The target is an ArnR1-like winged helix-turn-helix domain-containing protein from Planctomycetia, possibly just one domain of it. The site was mostly loop, with a tyrosine from a helix, and mixed hydrophobic side chains with charged ones. The binder was a 126-residue nanobody (VHH). All structures and binding effects here were predicted by computer, not measured.

Target sequence: MNRLLPKPQRSVLRTFHQYLMEPREMLCFWGAGWDKHHLALEELVEKELLVREKRPGAYSLTKAGFEMMRECERTGA

Starting nanobody: EVQLLESGGGLVQAGDSLRLSCAASGRTDSTFAMGWFRQAPGKEREFVAAIRWISGRTYYADSVKGRFTISRDNAKNTVYLQMNSLKPEDTAIYYCAAFLDFQGGREYEESFYDYWGQGTQVTVSS

Predicted structure:
């Protein structure tokens, strides 16, 4: 569904929302957080909703990713 | 590598104002946040204020809310701490600090700050 991301990807975007991340701000995933999220993180990079940063484990929202994050929160998805 | 240089400290009277500056150089384009910590004689270093580079979100210790204001000048890669209504209890060495990537948690936790200045003394006499 182009309105709903898969649950693992929505969980990643919710994490960005929880920490009040703006586009281009890097959020680092490590340890258990990396193990839990790494596949969804890379899938979101392929969808151009996240950027994989040069720092290991760090990702940031694109503008499209930020808007998708907000839409997920607005709909409660 | 980020290098931090504080300035603006000094001796003032209670009720006075003072502005601290922290100039950042080096690889500042990857900095997530910068902040100020302080250490009074015989006490542990404590958080004062922080600002995120991109969003501009600010964070303050309860003891300074309403009196201190943190701000940033993006063009100069400089962070300021405007300290108003100073009290003798504000006497401390003030340290500028920065960290490069957010790892979840809190801007007030000193363990997340990767780079530190050498500090500037602020003394408030009664």
């Amino acid at each position: 569904m182009n309105r709903l991301l898969p649950k693992p990807q929505r969980s990643v975007l919710r994490t960005f929302h929880q920490y009040l991340m703006e586009p281009r701000e890097m959020l680092c995933f490590w340890g258990a957080g990396w193990d839990k999220h790494h596949l969804a993180l890379e899938e979101l990079v392929e969808k151009e909703l996240l950027v994989r940063e040069k720092r290991p484990g760090a990702y940031s929202l694109t503008k499209a990713g930020f808007e998708m994050m907000r839409e997920c929160e607005r709909t409660g998805a | 590598e980020v290098q931090l240089l504080e300035s603006g400290g000094g001796l003032v009277q209670a009720g006075d104002s003072l502005r601290l500056s922290c100039a950042a150089s080096g690889r500042t384009d990857s900095t997530f946040a910068m902040g100020w910590f302080r250490q009074a004689p015989g006490k542990e270093r404590e958080f004062v204020a922080a600002i995120r580079w991109i969003s501009g979100r600010t964070y303050y210790a309860d003891s300074v809310k309403g009196r201190f204001t943190i701000s940033r000048d993006n063009a100069k890669n400089t962070v300021y701490l405007q300290m108003n209504s100073l009290k003798p209890e504000d006497t401390a060495i003030y340290y500028c600090a920065a960290f490069l990537d957010f790892q979840g948690g809190r801007e007030y936790e000193e363990s997340f700050y990767d780079y530190w200045g050498q500090g500037t003394q602020v003394t408030v006499s009664s």

Numbering runs sequentially along each chain, with no antibody scheme. At the start, the binder's F32 in CDR1 and residues 52, 54, 55 and 57 in CDR2 met the target between Y19 and E25. CDR3 residues 101 to 103 reached the target's Y19, M21, L27, C28 and R55. Every change below is in the binder, and each variant was compared with the incumbent, meaning the best design up to then.

For F102R, in CDR3, the predicted effect on binding was unfavorable. The phenylalanine had rested against the target's Y19, M21 and L27, while its backbone hydrogen-bonded to that of C28. The arginine variant could not be placed reliably, so its contacts are unknown. Putting a charge among aromatic and aliphatic side chains was the likely cost.

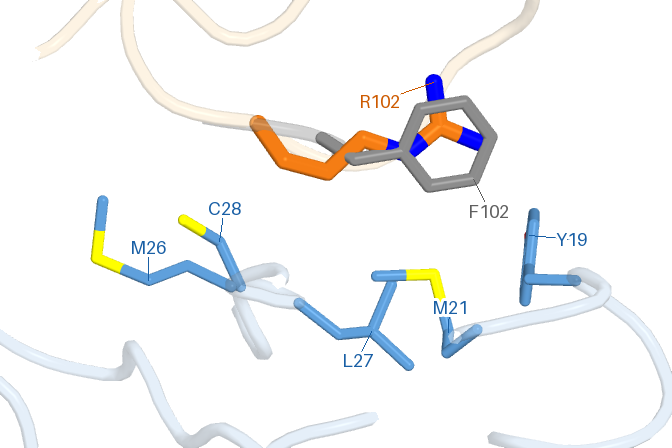
F102R beside target Y19, M21, M26, L27 and C28, with the old side chain in gray, the new one in orange and target residues in blue. Here and below, any dashes link polar atoms that lie close in one sampled model; some don't hold up in repeat predictions, and the text doesn't count them.

With S55D present in CDR2, the binder's hold was predicted to loosen. The serine had touched the target's E22 and hydrogen-bonded to E25 through both its backbone and its side chain. No dependable binding geometry emerged for aspartate, whose negative charge may have been repelled by those glutamates.

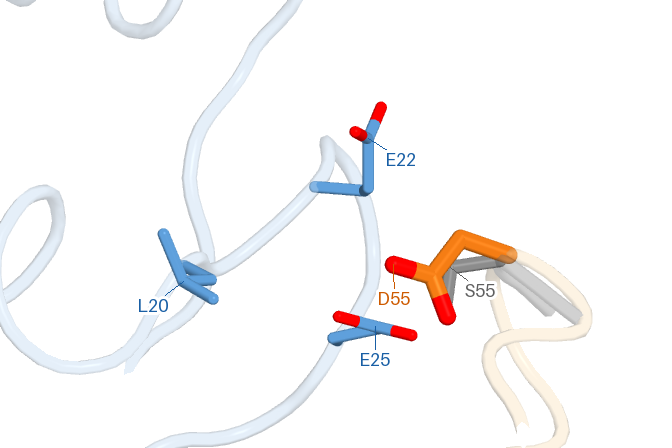
S55D laid onto the earlier design's pose, with target L20, E22 and E25.

For S55R, computed binding was far lower. A positive charge might seem a natural partner for the target's E22 and E25, but the model settled on no clear arrangement to replace the serine's hydrogen bonds. Since both charges fared badly, size and hydrogen-bond geometry probably mattered more than charge alone.

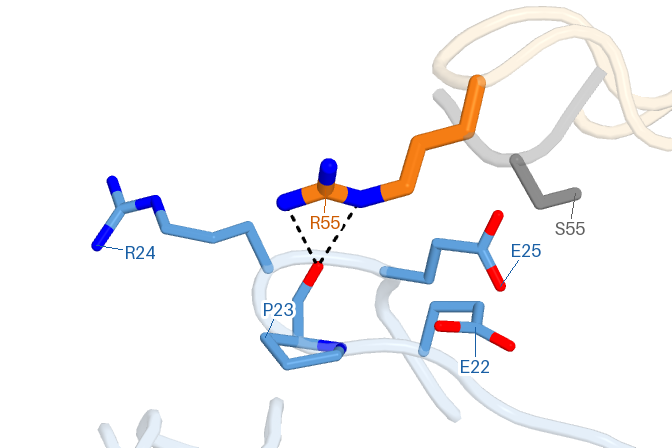
S55R near target E22, P23, R24 and E25.

Once R52F was introduced in CDR2, the nanobody became a much weaker binder in the prediction. The arginine had hydrogen-bonded to the backbone of the target's Y19 and L20 and formed a salt bridge with E25. A phenyl ring can supply neither interaction, which plausibly explains why the variant's placement was uncertain.

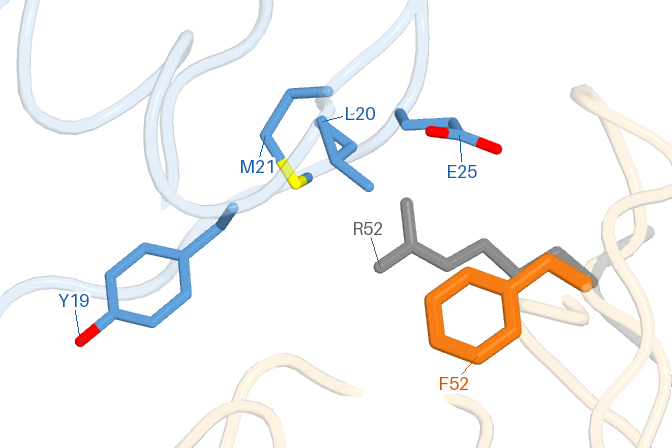
R52F superimposed on the earlier design's pose, with target Y19, L20, M21 and E25.

S55G was evaluated next, and the computed call was unfavorable. Glycine adds no bulk, but it removes the hydroxyl that had bonded to the target's E25 and makes the loop more flexible. Either could have mattered in this incumbent, and the modelled complex was too uncertain to tell them apart.

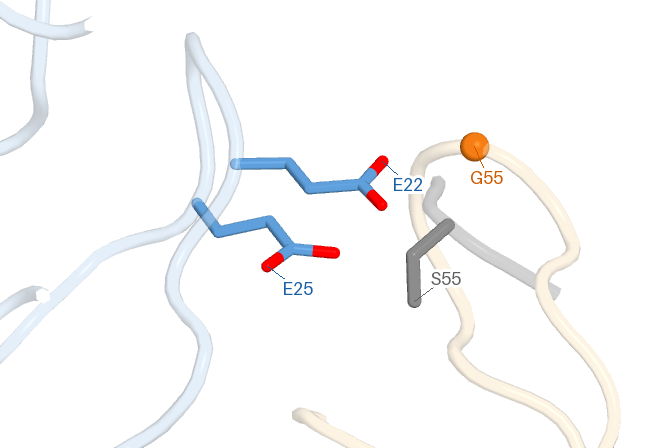
S55G alongside target E22 and E25.

The predicted effect of R52S was strongly unfavorable, and no trustworthy docking was found. Serine can donate a hydrogen bond, but it is short and uncharged. It presumably could not span the distance to the target's Y19 and L20 backbone or replace the salt bridge to E25, so polarity alone did not seem enough.

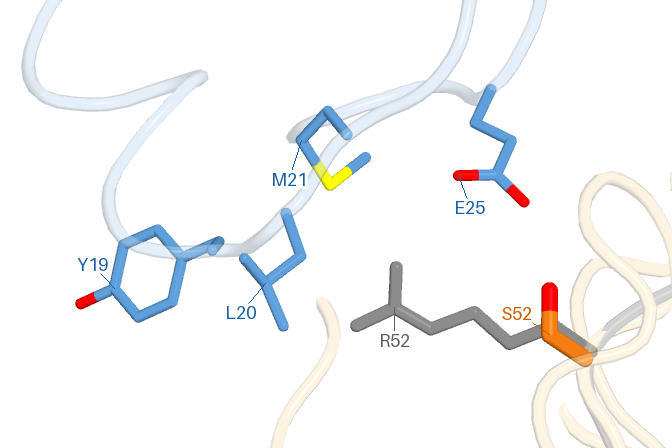
R52S overlaid on the earlier design's pose, with target Y19, L20, M21 and E25.

With I54F in CDR2, the modelled grip stayed about the same. Isoleucine had lain against the target's R24 and E25, whereas phenylalanine kept only R24. These charged neighbors offered little obvious hydrophobic surface, so a larger ring may have had nothing extra to bury. The incumbent kept I54.

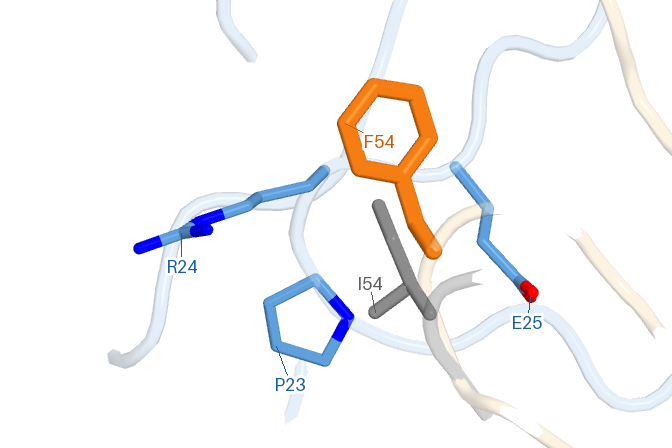
I54F next to target P23, R24 and E25.

For S55K, predicted binding was lower, and the model gave no firm placement. Like arginine, lysine traded a short hydrogen-bonding group for a long, flexible cation. Any attraction to the target's E22 and E25 apparently failed to make up for the serine's close fit.

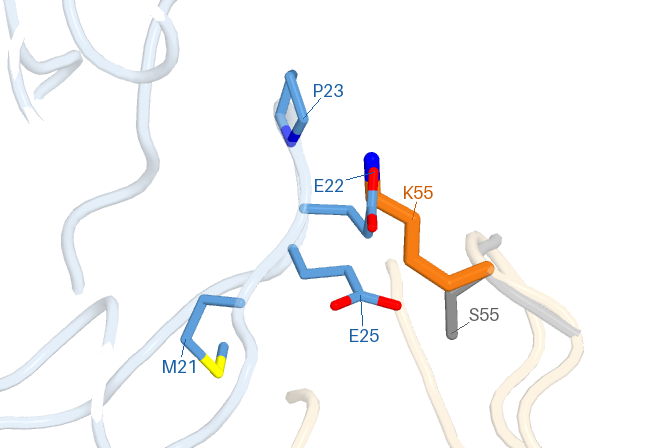
S55K laid onto the earlier design's pose, with target M21, E22, P23 and E25.

Once S55T was introduced, the design was expected to be a weaker binder. Threonine retains a hydroxyl that could in principle bond to the target's E25, yet its binding geometry was also unresolved. Its extra methyl group may have crowded the site or strained the loop, though no contacts were available to confirm that.

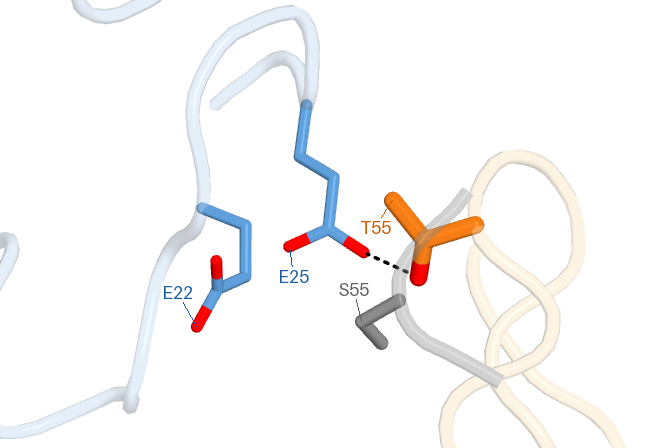
S55T with target E22 and E25.

For D101V, in CDR3, the computed call was favorable. Aspartate had contacted only the target's R55, with which it formed a salt bridge. Valine gave up that bridge but stayed against R55 and also reached the target's M26 and C28. An exposed ion pair often contributes little because water competes for both partners, so covering nonpolar surface was probably the better trade. This variant became the incumbent.

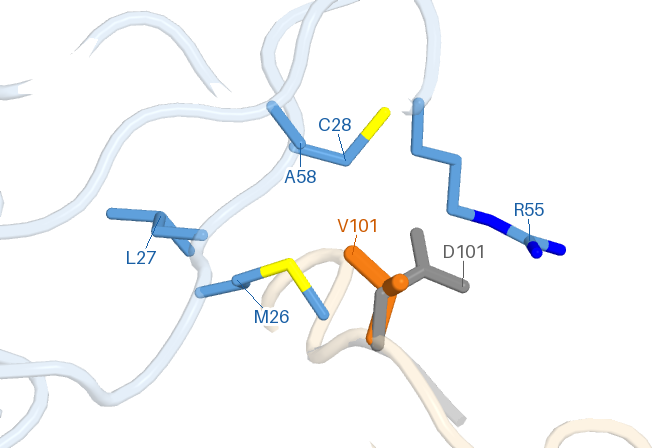
D101V among target M26, L27, C28, R55 and A58.

G104P, also in CDR3, had a favorable predicted effect. Glycine had only grazed the target's Y19 and L27, while the proline ring sat properly against both. Elsewhere, binder V101 gained contact with target A58 and Q103 made steady contact with C28, while the contact with target E22 passed from S55 to I54. Proline likely helped by filling a small hydrophobic space and perhaps by stiffening the loop. The incumbent now carried D101V+G104P.

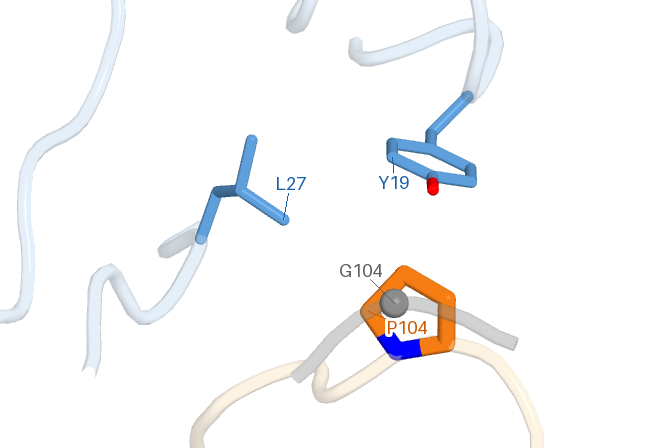
G104P facing target Y19 and L27.

With P104Y, the hold on the target was predicted to loosen sharply. Tyrosine lost L27 and only brushed the target's Y19 and W30. Binder S55 gained a hydrogen bond to E25, but I54 lost target E22, V101 lost A58 and Q103 lost C28. Taken with the glycine result, this suggests that the position needed a compact side chain, proline's backbone restraint, or both. P104 stayed.

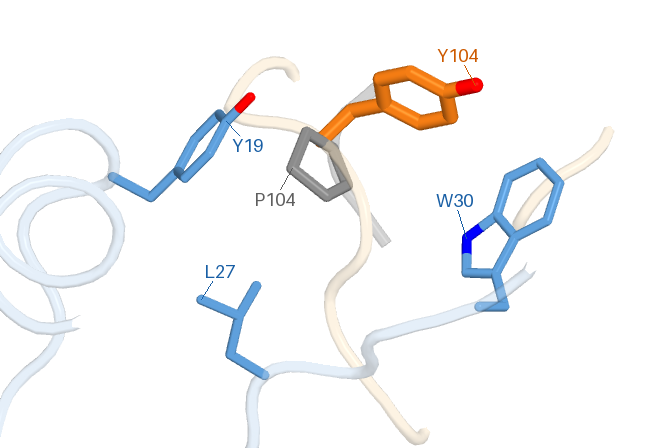
P104Y with target Y19, L27 and W30.

For R52K, modelled binding was far lower. In this incumbent, the arginine's steady contacts were its hydrogen bonds to the backbone of the target's Y19 and L20. Lysine preserved the charge but yielded no convincing complex. Together with phenylalanine and serine, that points to the guanidinium group itself, whose reach and flat array of donors suit neighboring backbone carbonyls.

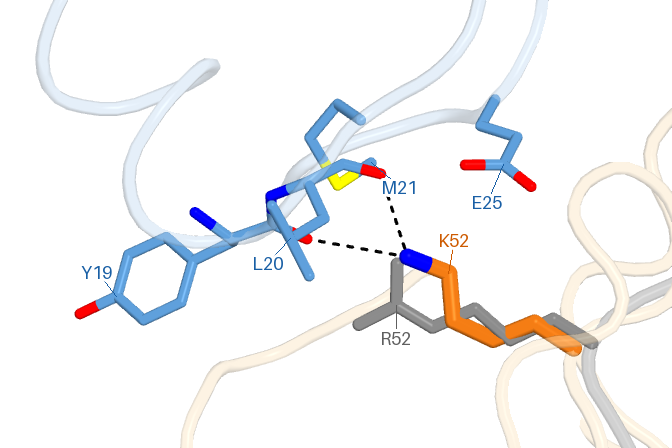
R52K beside target Y19, L20, M21 and E25.

When S55G was introduced again, now on top of D101V+G104P, the nanobody was predicted to be neither a tighter nor a weaker binder. By then the serine kept only a backbone hydrogen bond to the target's E25. Glycine made no lasting contact, and binder I54 and R57 lost target R24 and L20, respectively. The same change had been costly earlier, so the hydroxyl may have mattered less once it was no longer bonded and CDR3 fitted better. The incumbent retained serine.

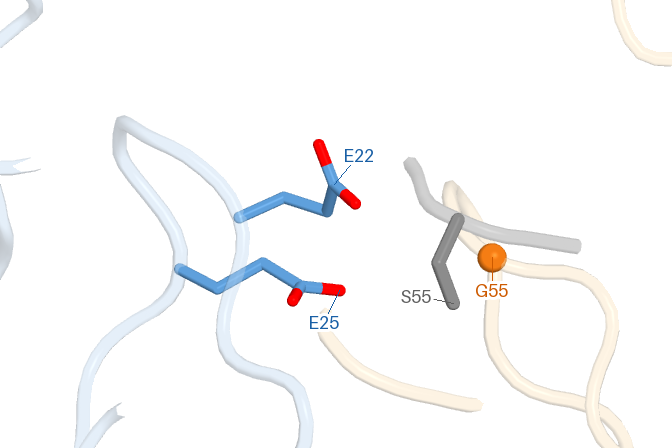
S55G in the D101V+G104P background, near target E22 and E25.

R57E, in CDR2, drew a neutral call from the prediction. Arginine had leaned on the target's L20, whereas glutamate made no persistent contact, and binder I54 also lost target R24. Tolerance of both a charge reversal and a lost contact suggests that this position was peripheral. The change was not carried forward.

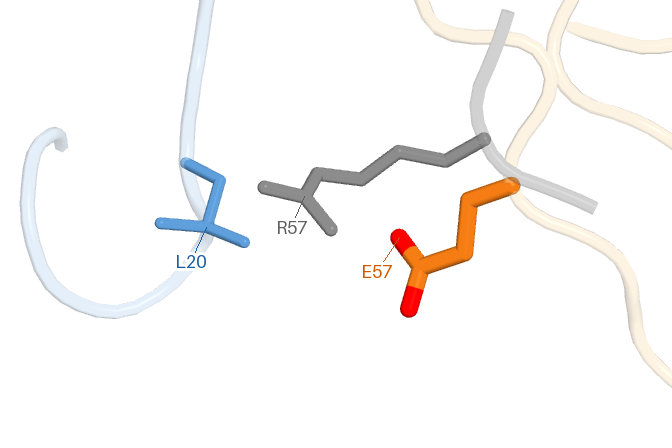
R57E near target L20.

The computed effect of F32M, in CDR1, was unfavorable. Phenylalanine had touched the target's M21 and E25, and methionine kept only E25. Both side chains are hydrophobic, so the loss probably came down to shape, with a broad, rigid ring covering M21 better than a slender, flexible chain.

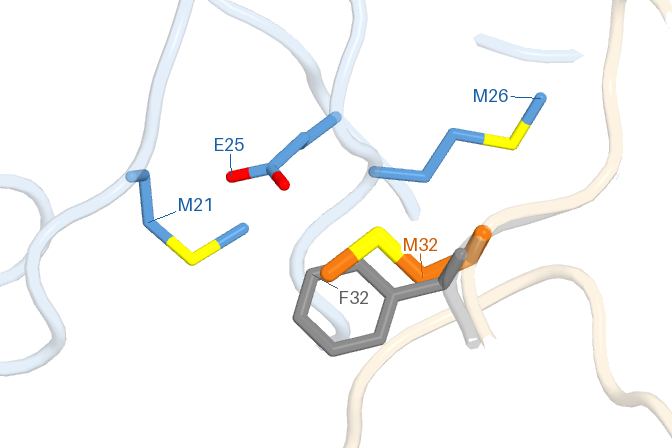
F32M with target M21, E25 and M26.

With Q103Y in CDR3, the binder's hold was predicted to tighten. Glutamine had contacted the target's C28, and tyrosine kept that contact while extending to W30. Binder I54 lost target R24, as it had in the neutral S55G and R57E variants. Placing an aromatic ring against the tryptophan was the likely source of the gain, and this variant became the incumbent.

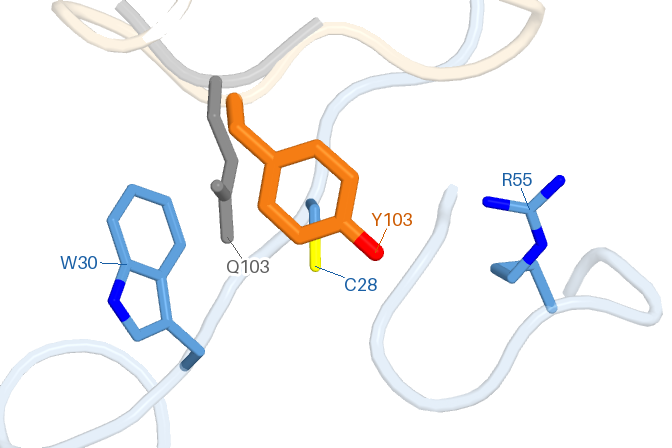
Q103Y with target C28, W30 and R55.

The best design overall was therefore D101V+Q103Y+G104P. It was predicted to bind far better than the starting nanobody, although confidence in its modelled interface was only moderate.

Final nanobody: EVQLLESGGGLVQAGDSLRLSCAASGRTDSTFAMGWFRQAPGKEREFVAAIRWISGRTYYADSVKGRFTISRDNAKNTVYLQMNSLKPEDTAIYYCAAFLVFYPGREYEESFYDYWGQGTQVTVSS

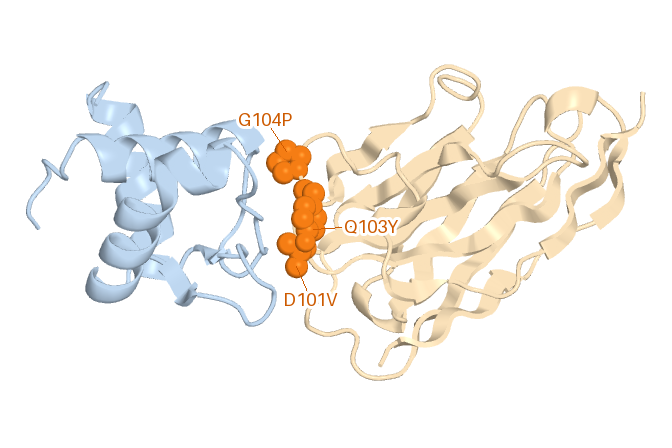
The whole final complex, with the target in pale blue, the binder in pale orange and the side chains that differ from the start as orange spheres.

For this target, the predictions favored a continuous, largely hydrophobic CDR3 surface at binder positions 101 to 104. That meant a small nonpolar valine against the target's M26, C28, R55 and A58, then a phenylalanine against Y19, M21 and L27, with backbone hydrogen bonds to M26 and C28. An aromatic tyrosine followed, against C28 and W30, and then a compact proline against Y19, L27 and W30. In the final model, binder D114 formed a salt bridge with the target's R55, though its contribution was never tested.

Outside CDR3, the predictions favored arginine at binder position 52, bonded to the target's Y19 and L20 backbone and paired with E25, and an aromatic ring at 32 to cover M21. Serine was the safest choice at binder position 55, with glycine tolerated only in the later background, while 54 and 57 each accepted the one substitution tried. The changes to avoid were replacing R52, even with lysine, putting charged or larger residues at 55, and using methionine at 32, arginine at 102 or a bulky tyrosine at 104.